Student: A phenylalanine sits between a lysine and a tyrosine on a loop of our target, a TF-B3 domain-containing protein from Brassicaceae. Its sequence is MARTELCRDKPFDPSHPLNIRVKLKASDTGLSNTLTMPKELVEKNLFPWFSKHRCVKLSQHDSVQLVDLFEYDSKITTTLTMKKEKDGNFKFYGWNNILDQRKFKTGDIIGFWWDKFYDRLNFELLSSA

The starting design, an 85-residue helical minibinder, is SRIERRIEQLYAELSELFDRLSPALREQFRRYLRRSGRSDDPVEYAEAIRDLPPAERAEFDRLRSLHHEVQALFLLWRRIRAALA

Co-folded model of the target and the binder:
């Protein structure tokens, strides 16, 4: 029983270890202090690894959850606040704490993947515009 | 690629071992990882295994070894990808 269910819950694809790819928009590199992640990517690739409590909270528009983000190049962990927006997409608040240390710009493509061993969201720059 | 397939195989072994651990041992391994940061820390390792029975210590050591190998291969993969870009 458990092995059949476990086949579905590997959002980290070892053959393609960066299974969430986000092309940064102007709003992701401006003054909003937020990174936007489409709901499809979040629900497909993050929710299967989250606790039931975190998933319940993130399904509510007014609730937030703390998520650690780890950048592979700098090896820095930054705790951001994750929230579902009313359009259904998700935002990570505190994003400029990362931008202040890394000069990401509009058009850059960042790869993300969940790390269940550290309980954190890893990321790295894949393509510079 | 061959390195991606090696990562896939080792990650599957690591994940399967991790999922078979008791909740307490999983949390202890996570705590060890968080406290060790970017490298193995002999003080944190000693703390993590101090009270573990021999069988659980062996599992902890296997998990630590697999995790290290997956991390090393992923870093190698990242360097190869960067060199080809």
């Amino acid at each position: 029983m458990a092995r059949t269910e476990l086949c579905r819950d590997k959002p980290f694809d070892p053959s393609h270890p960066l299974n969430i790819r986000v092309k940064l928009k102007a709003s992701d590199t401006g003054l909003s202090n937020t990174l936007t992640m489409p709901k499809e990517l979040v629900e497909k690739n993050l929710f299967p690894w989250f606790s039931k409590h975190r998933c319940v909270k993130l399904s509510q528009h007014d609730s937030v959850q703390l998520v650690d983000l780890f950048e592979y190049d700098s090896k820095i962990t930054t705790t951001l606040t994750m929230k579902k927006e009313k359009d259904g997409n998700f935002k990570f608040y505190g994003w400029n704490n990362i931008l202040d240390q890394r000069k990401f710009k509009t058009g850059d493509i960042i790869g993300f993947w969940w790390d269940k061993f550290y309980d954190r969201l890893n990321f790295e720059l894949l393509s510079s515009a | 690629s061959r390195i991606e397939r090696r990562i896939e195989q080792l990650y599957a072994e690591l994940s399967e071992l991790f999922d078979r651990l008791s909740p307490a041992l999983r949390e202890q391994f996570r705590r060890y990882l968080r406290r060790s940061g970017r490298s193995d820390d002999p003080v944190e390792y000693a703390e993590a295994i101090r009270d573990l029975p021999p069988a659980e210590r062996a599992e902890f050591d296997r998990l630590r070894s697999l995790h290290h190998e997956v991390q090393a291969l992923f870093l190698l993969w990242r360097r190869i990808r960067a060199a080809l870009a």

Tutor: The structures and binding outcomes we discuss are all computed, with no measurements behind them.

Student: Binder Glu4, in helix 1, rests against target Ser15. Tell me whether E4T affects binding.

Tutor: It seems to: predicted binding improves, and this mutant becomes the parent sequence. Thr4 still touches Ser15, while binder Arg34 gains a hydrogen bond to the backbone of target Tyr118. The local contact doesn't explain the gain.

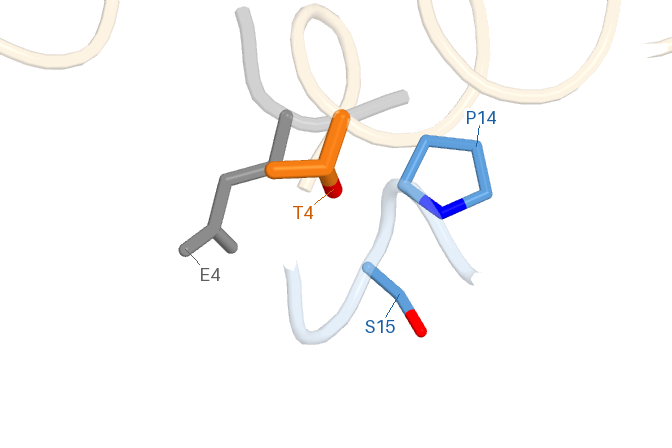
E4T is shown near target Pro14 and Ser15, with the old side chain gray, the new one orange and target residues blue. Each close-up shows one of several predicted models, with close polar atoms joined by dashes; the discussion ignores those that don't recur across predictions.

Student: Binder Tyr11, in helix 1, lies against target Phe12, Pro14 and Phe117. What's the likely effect of Y11D?

Tutor: A large predicted loss in binding, with no reliable bound arrangement. A short, charged aspartate probably cannot cover that nonpolar patch.

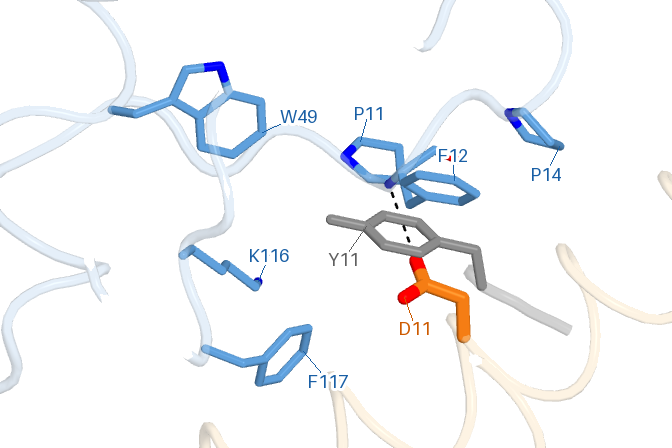
Y11D is shown with target Phe12, Pro14 and Phe117.

Student: Binder His67, in helix 4, contacts target Phe117 and Tyr118. With H67Y, would binding get stronger?

Tutor: No, it is predicted to weaken greatly. Tyrosine touches both residues too, so the contacts leave this unexplained; perhaps the larger ring fits poorly.

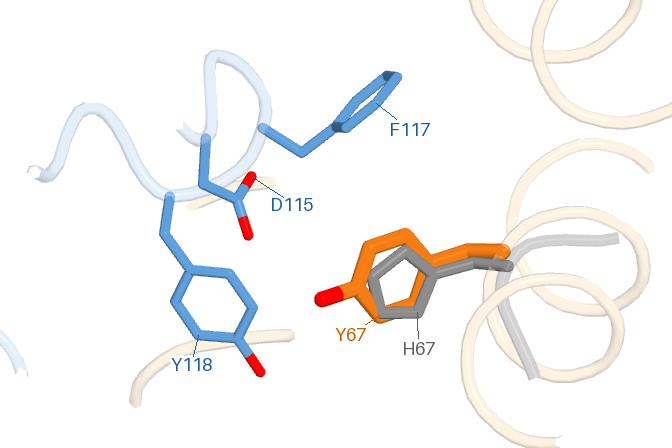
H67Y is shown with target Phe117 and Tyr118.

Student: In the parent sequence, neither Glu8 in helix 1 nor Leu25 in helix 2 consistently touches the target. Evaluate the effect of E8R/L25F on affinity.

Tutor: Predicted affinity increases, and both mutations are kept. Arg8 forms a salt bridge with target Asp13, touches Pro14 and hydrogen-bonds to Ser15, while binder Phe25 makes no lasting contact. Charge pairing may help, but this mutant doesn't separate the two changes.

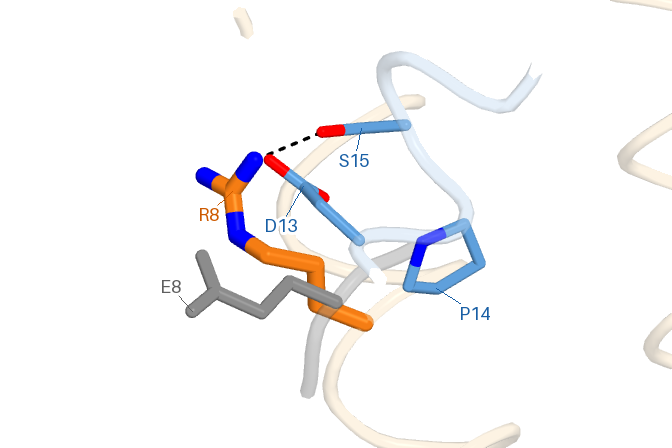
E8R is shown with target Asp13, Pro14 and Ser15.

Student: Binder Arg8 now has those partners, and Leu33, in helix 2, leans on target Phe117 and Tyr118. Does R8F/L33M disrupt association?

Tutor: Yes, modelled association is severely disrupted, and no dependable placement emerges. Phenylalanine cannot form the salt bridge, and methionine may fit the rings differently; either could contribute.

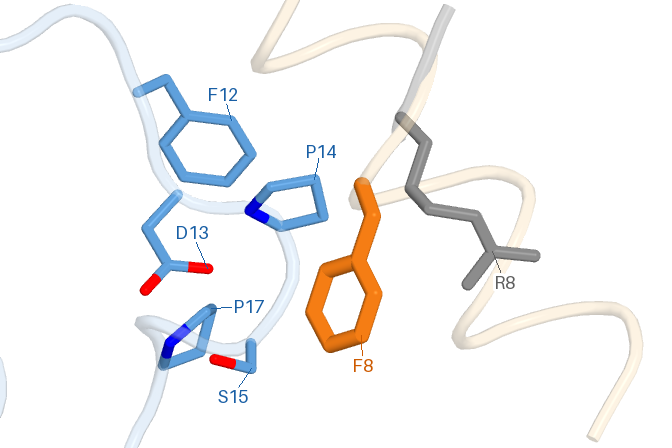
R8F is shown with target Asp13, Pro14 and Ser15.

Student: Binder Leu14, in helix 1, touches target Phe117. Tell me whether L14E affects binding.

Tutor: It seems to: predicted binding weakens sharply. Glutamate still reaches Phe117, but burying a charge beside that ring is probably costly.

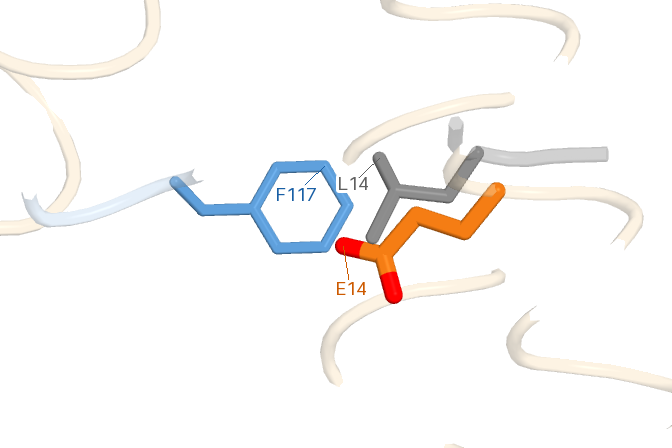
L14E is shown with target Phe117.

Student: Binder Arg8 engages target Asp13, Pro14 and Ser15. What's the likely effect of R8N?

Tutor: No real change is predicted, so arginine stays. Asparagine retains only the Pro14 contact, suggesting that the salt bridge is dispensable.

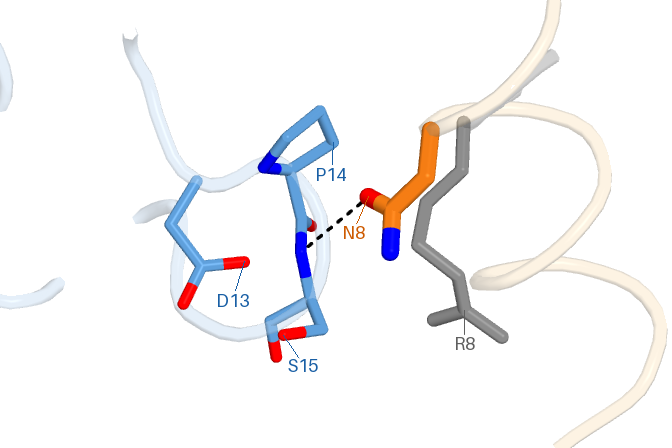
R8N is shown with target Asp13, Pro14 and Ser15.

Student: Binder Tyr11 spans target Phe12, Pro14 and Phe117. With Y11L, would binding get stronger?

Tutor: No, it is expected to be much weaker. Leucine touches the same residues, but binder Thr4 loses target Ser15, binder Arg8 loses its salt bridge, and binder Arg30 loses a hydrogen bond to the backbone of target Phe117. Tyrosine's shape may help seat the wider interface.

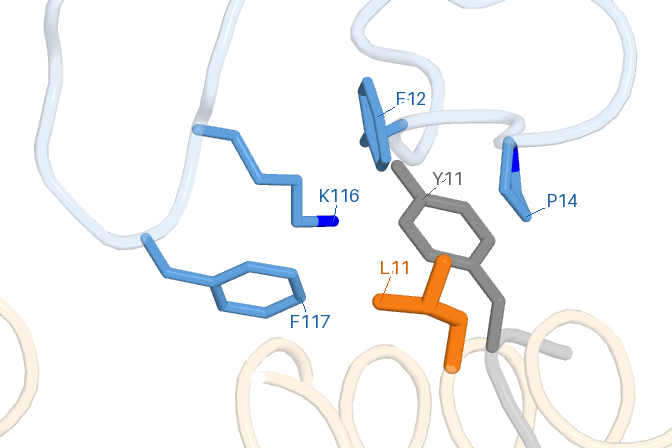
Y11L is shown with target Phe12, Pro14 and Phe117.

Student: Binder Arg8 meets target Asp13 through Ser15, and binder Leu33 meets target Phe117 and Tyr118. Evaluate the effect of R8M/L33F on affinity.

Tutor: Computed affinity decreases greatly, with no trustworthy bound structure. Since position 8 tolerates asparagine, crowding at 33 is plausible, though neither mutation is isolated.

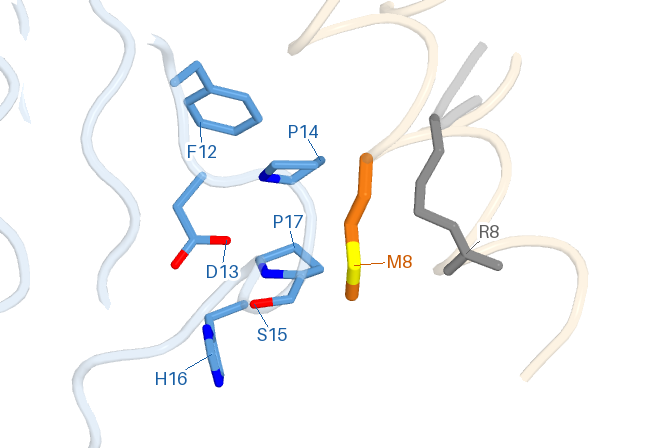
R8M is shown with target Asp13, Pro14 and Ser15.

Student: Binder Phe18, in helix 1, presses against target Lys116 and Phe117. Does F18T disrupt association?

Tutor: Yes, severe disruption is predicted, and the binder's position becomes uncertain. Threonine probably offers too little nonpolar surface to replace the ring.

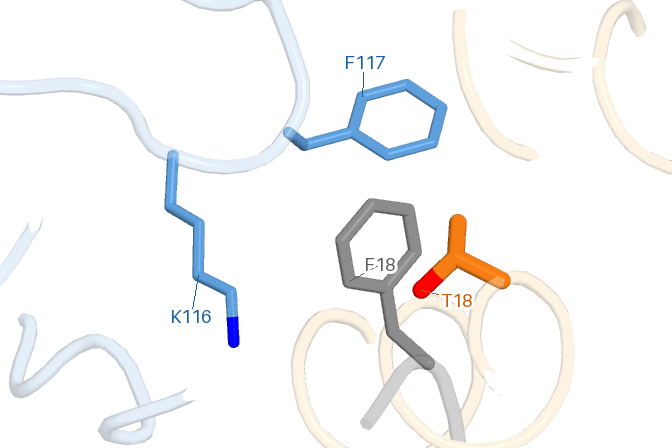
F18T is shown with target Lys116 and Phe117.

Student: Return to binder Leu14, against target Phe117. Tell me whether L14A affects binding.

Tutor: It seems to: modelled binding weakens. Alanine still touches Phe117, but the binder shifts, perhaps to fill the vacated space. Its Tyr11 gains a hydrogen bond to the backbone of target Lys116 and leaves Pro14, while the binder's Thr4 contact and Arg8 salt bridge disappear.

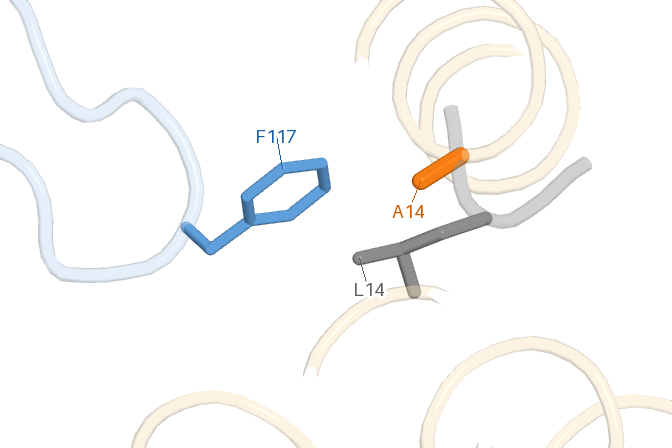
L14A is shown with target Phe117.

Student: Binder His67 sits against target Phe117 and Tyr118. What's the likely effect of H67M?

Tutor: A large loss in predicted binding. Methionine keeps Phe117 but misses Tyr118. Since tyrosine reaches both and also fares badly, histidine's particular size and polarity may matter.

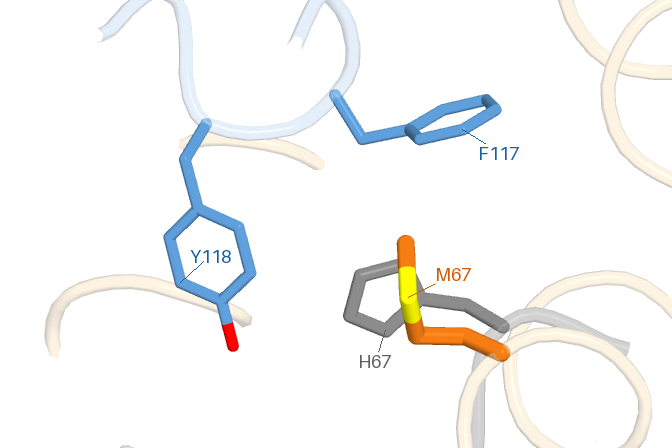
H67M is shown with target Phe117 and Tyr118.

Student: Binder Tyr11 covers target Phe12, Pro14 and Phe117, while binder Leu33 touches target Phe117 and Tyr118. Would Y11H/L33W strengthen binding?

Tutor: No, predicted binding is far weaker. His11 keeps its partners, but Trp33 loses Phe117. Binder Gln71 and Arg78 gain packing against target Tyr118 and Glu124, respectively. The smaller, more polar ring at 11, the bulk at 33, or both could be responsible.

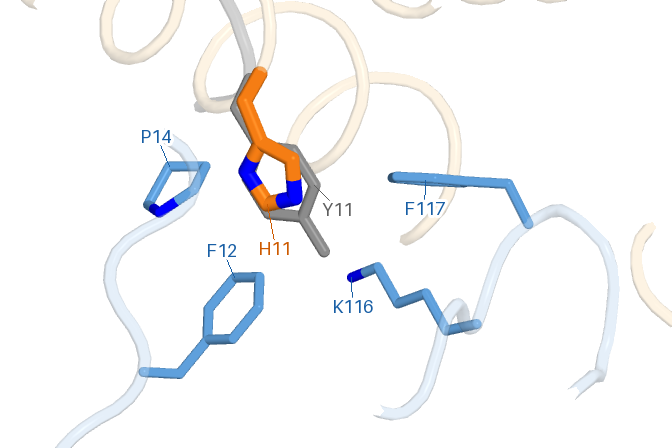
Y11H is shown with target Phe12, Pro14 and Phe117.

Student: Binder Phe74, in helix 4, contacts target Pro17, Tyr72 and Trp113. Evaluate the effect of F74M on affinity.

Tutor: Predicted affinity increases greatly, and F74M joins the parent sequence. Methionine keeps Pro17 and Trp113 and trades Tyr72 for target Pro14. The backbone of binder Gly37 also gains a hydrogen bond to target Tyr118. A flexible chain may follow this surface better than a rigid ring.

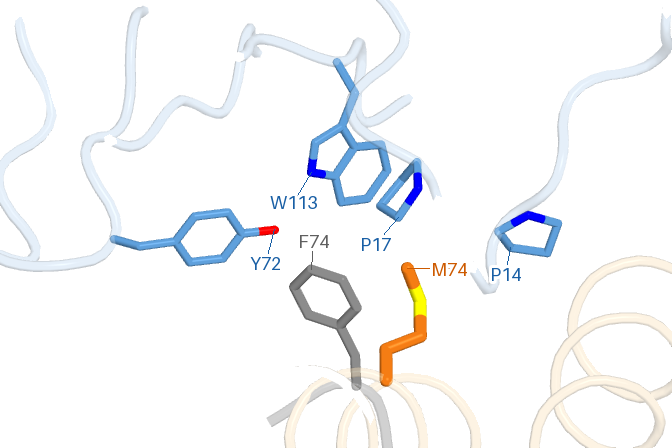
F74M is shown with target Pro14, Pro17, Tyr72 and Trp113.

Student: Binder Ile7, in helix 1, rests on target Pro14 and Ser15. Does I7V disrupt association?

Tutor: No, modelled association is essentially unaffected, and isoleucine stays. Valine keeps both contacts, so the extra carbon probably adds little.

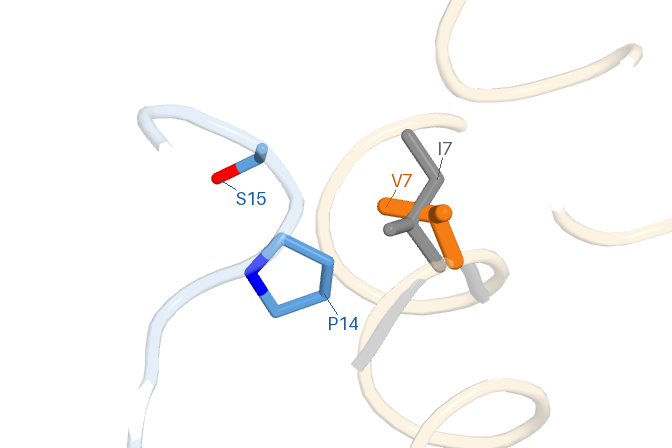
I7V is shown with target Pro14 and Ser15.

Student: Binder Arg8 still pairs with target Asp13 and contacts Pro14 and Ser15. Tell me whether R8Q affects binding.

Tutor: It doesn't appear to in the predictions, so the parent sequence stands. Glutamine touches Pro14 and hydrogen-bonds to Asp13 and Ser15, again suggesting that positive charge is optional.

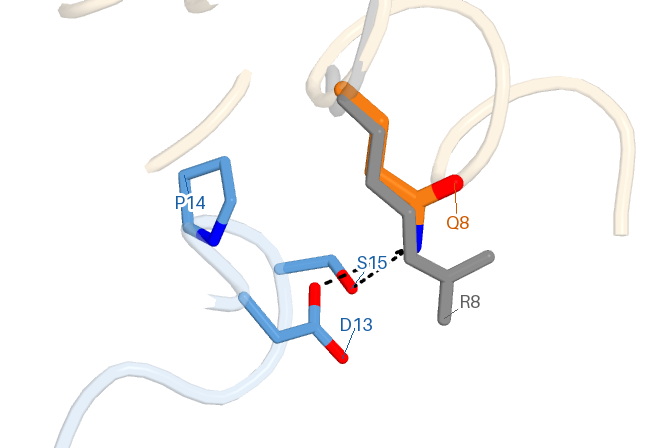
R8Q is shown with target Asp13, Pro14 and Ser15.

Student: Which design is best overall?

Tutor: E4T/E8R/L25F/F74M, which has a confidently modelled interface and is predicted to bind far better than the start. Its sequence is SRITRRIRQLYAELSELFDRLSPAFREQFRRYLRRSGRSDDPVEYAEAIRDLPPAERAEFDRLRSLHHEVQALMLLWRRIRAALA

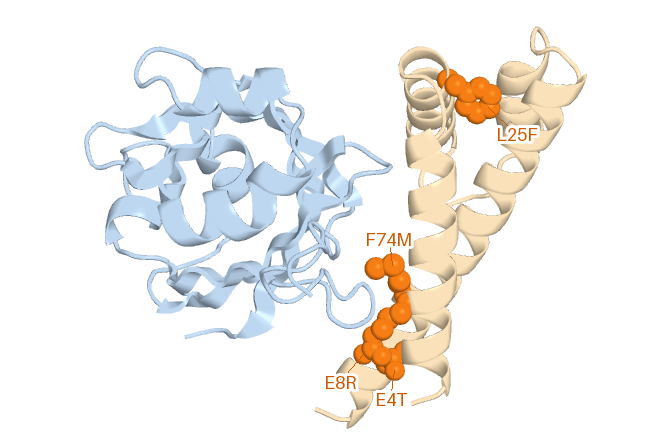
The final complex shows the target in pale blue, the binder in pale orange and the changed side chains as orange spheres.

Student: What does this target want from a binder?

Tutor: The predictions favor a close, largely nonpolar fit around target Phe117, supplied by the binder's aromatic Tyr11 and Phe18, aliphatic Leu14 and compact His67. Binder Leu33 probably belongs here too, though it changes only alongside other mutations. Around this core, binder Ser15, Asp19 and Arg30 make polar contacts with target Lys116, and binder Arg78 pairs with target Asp73 and Glu124; their importance is untested.

Near target Pro14 and Ser15, the predictions favor flexible methionine at binder position 74 and threonine at 4. Position 7 accepts isoleucine or valine, and 8 accepts arginine, asparagine or glutamine. They disfavor negative charge at 11 or 14, smaller side chains at 11, 14 or 18, and tyrosine or methionine at 67.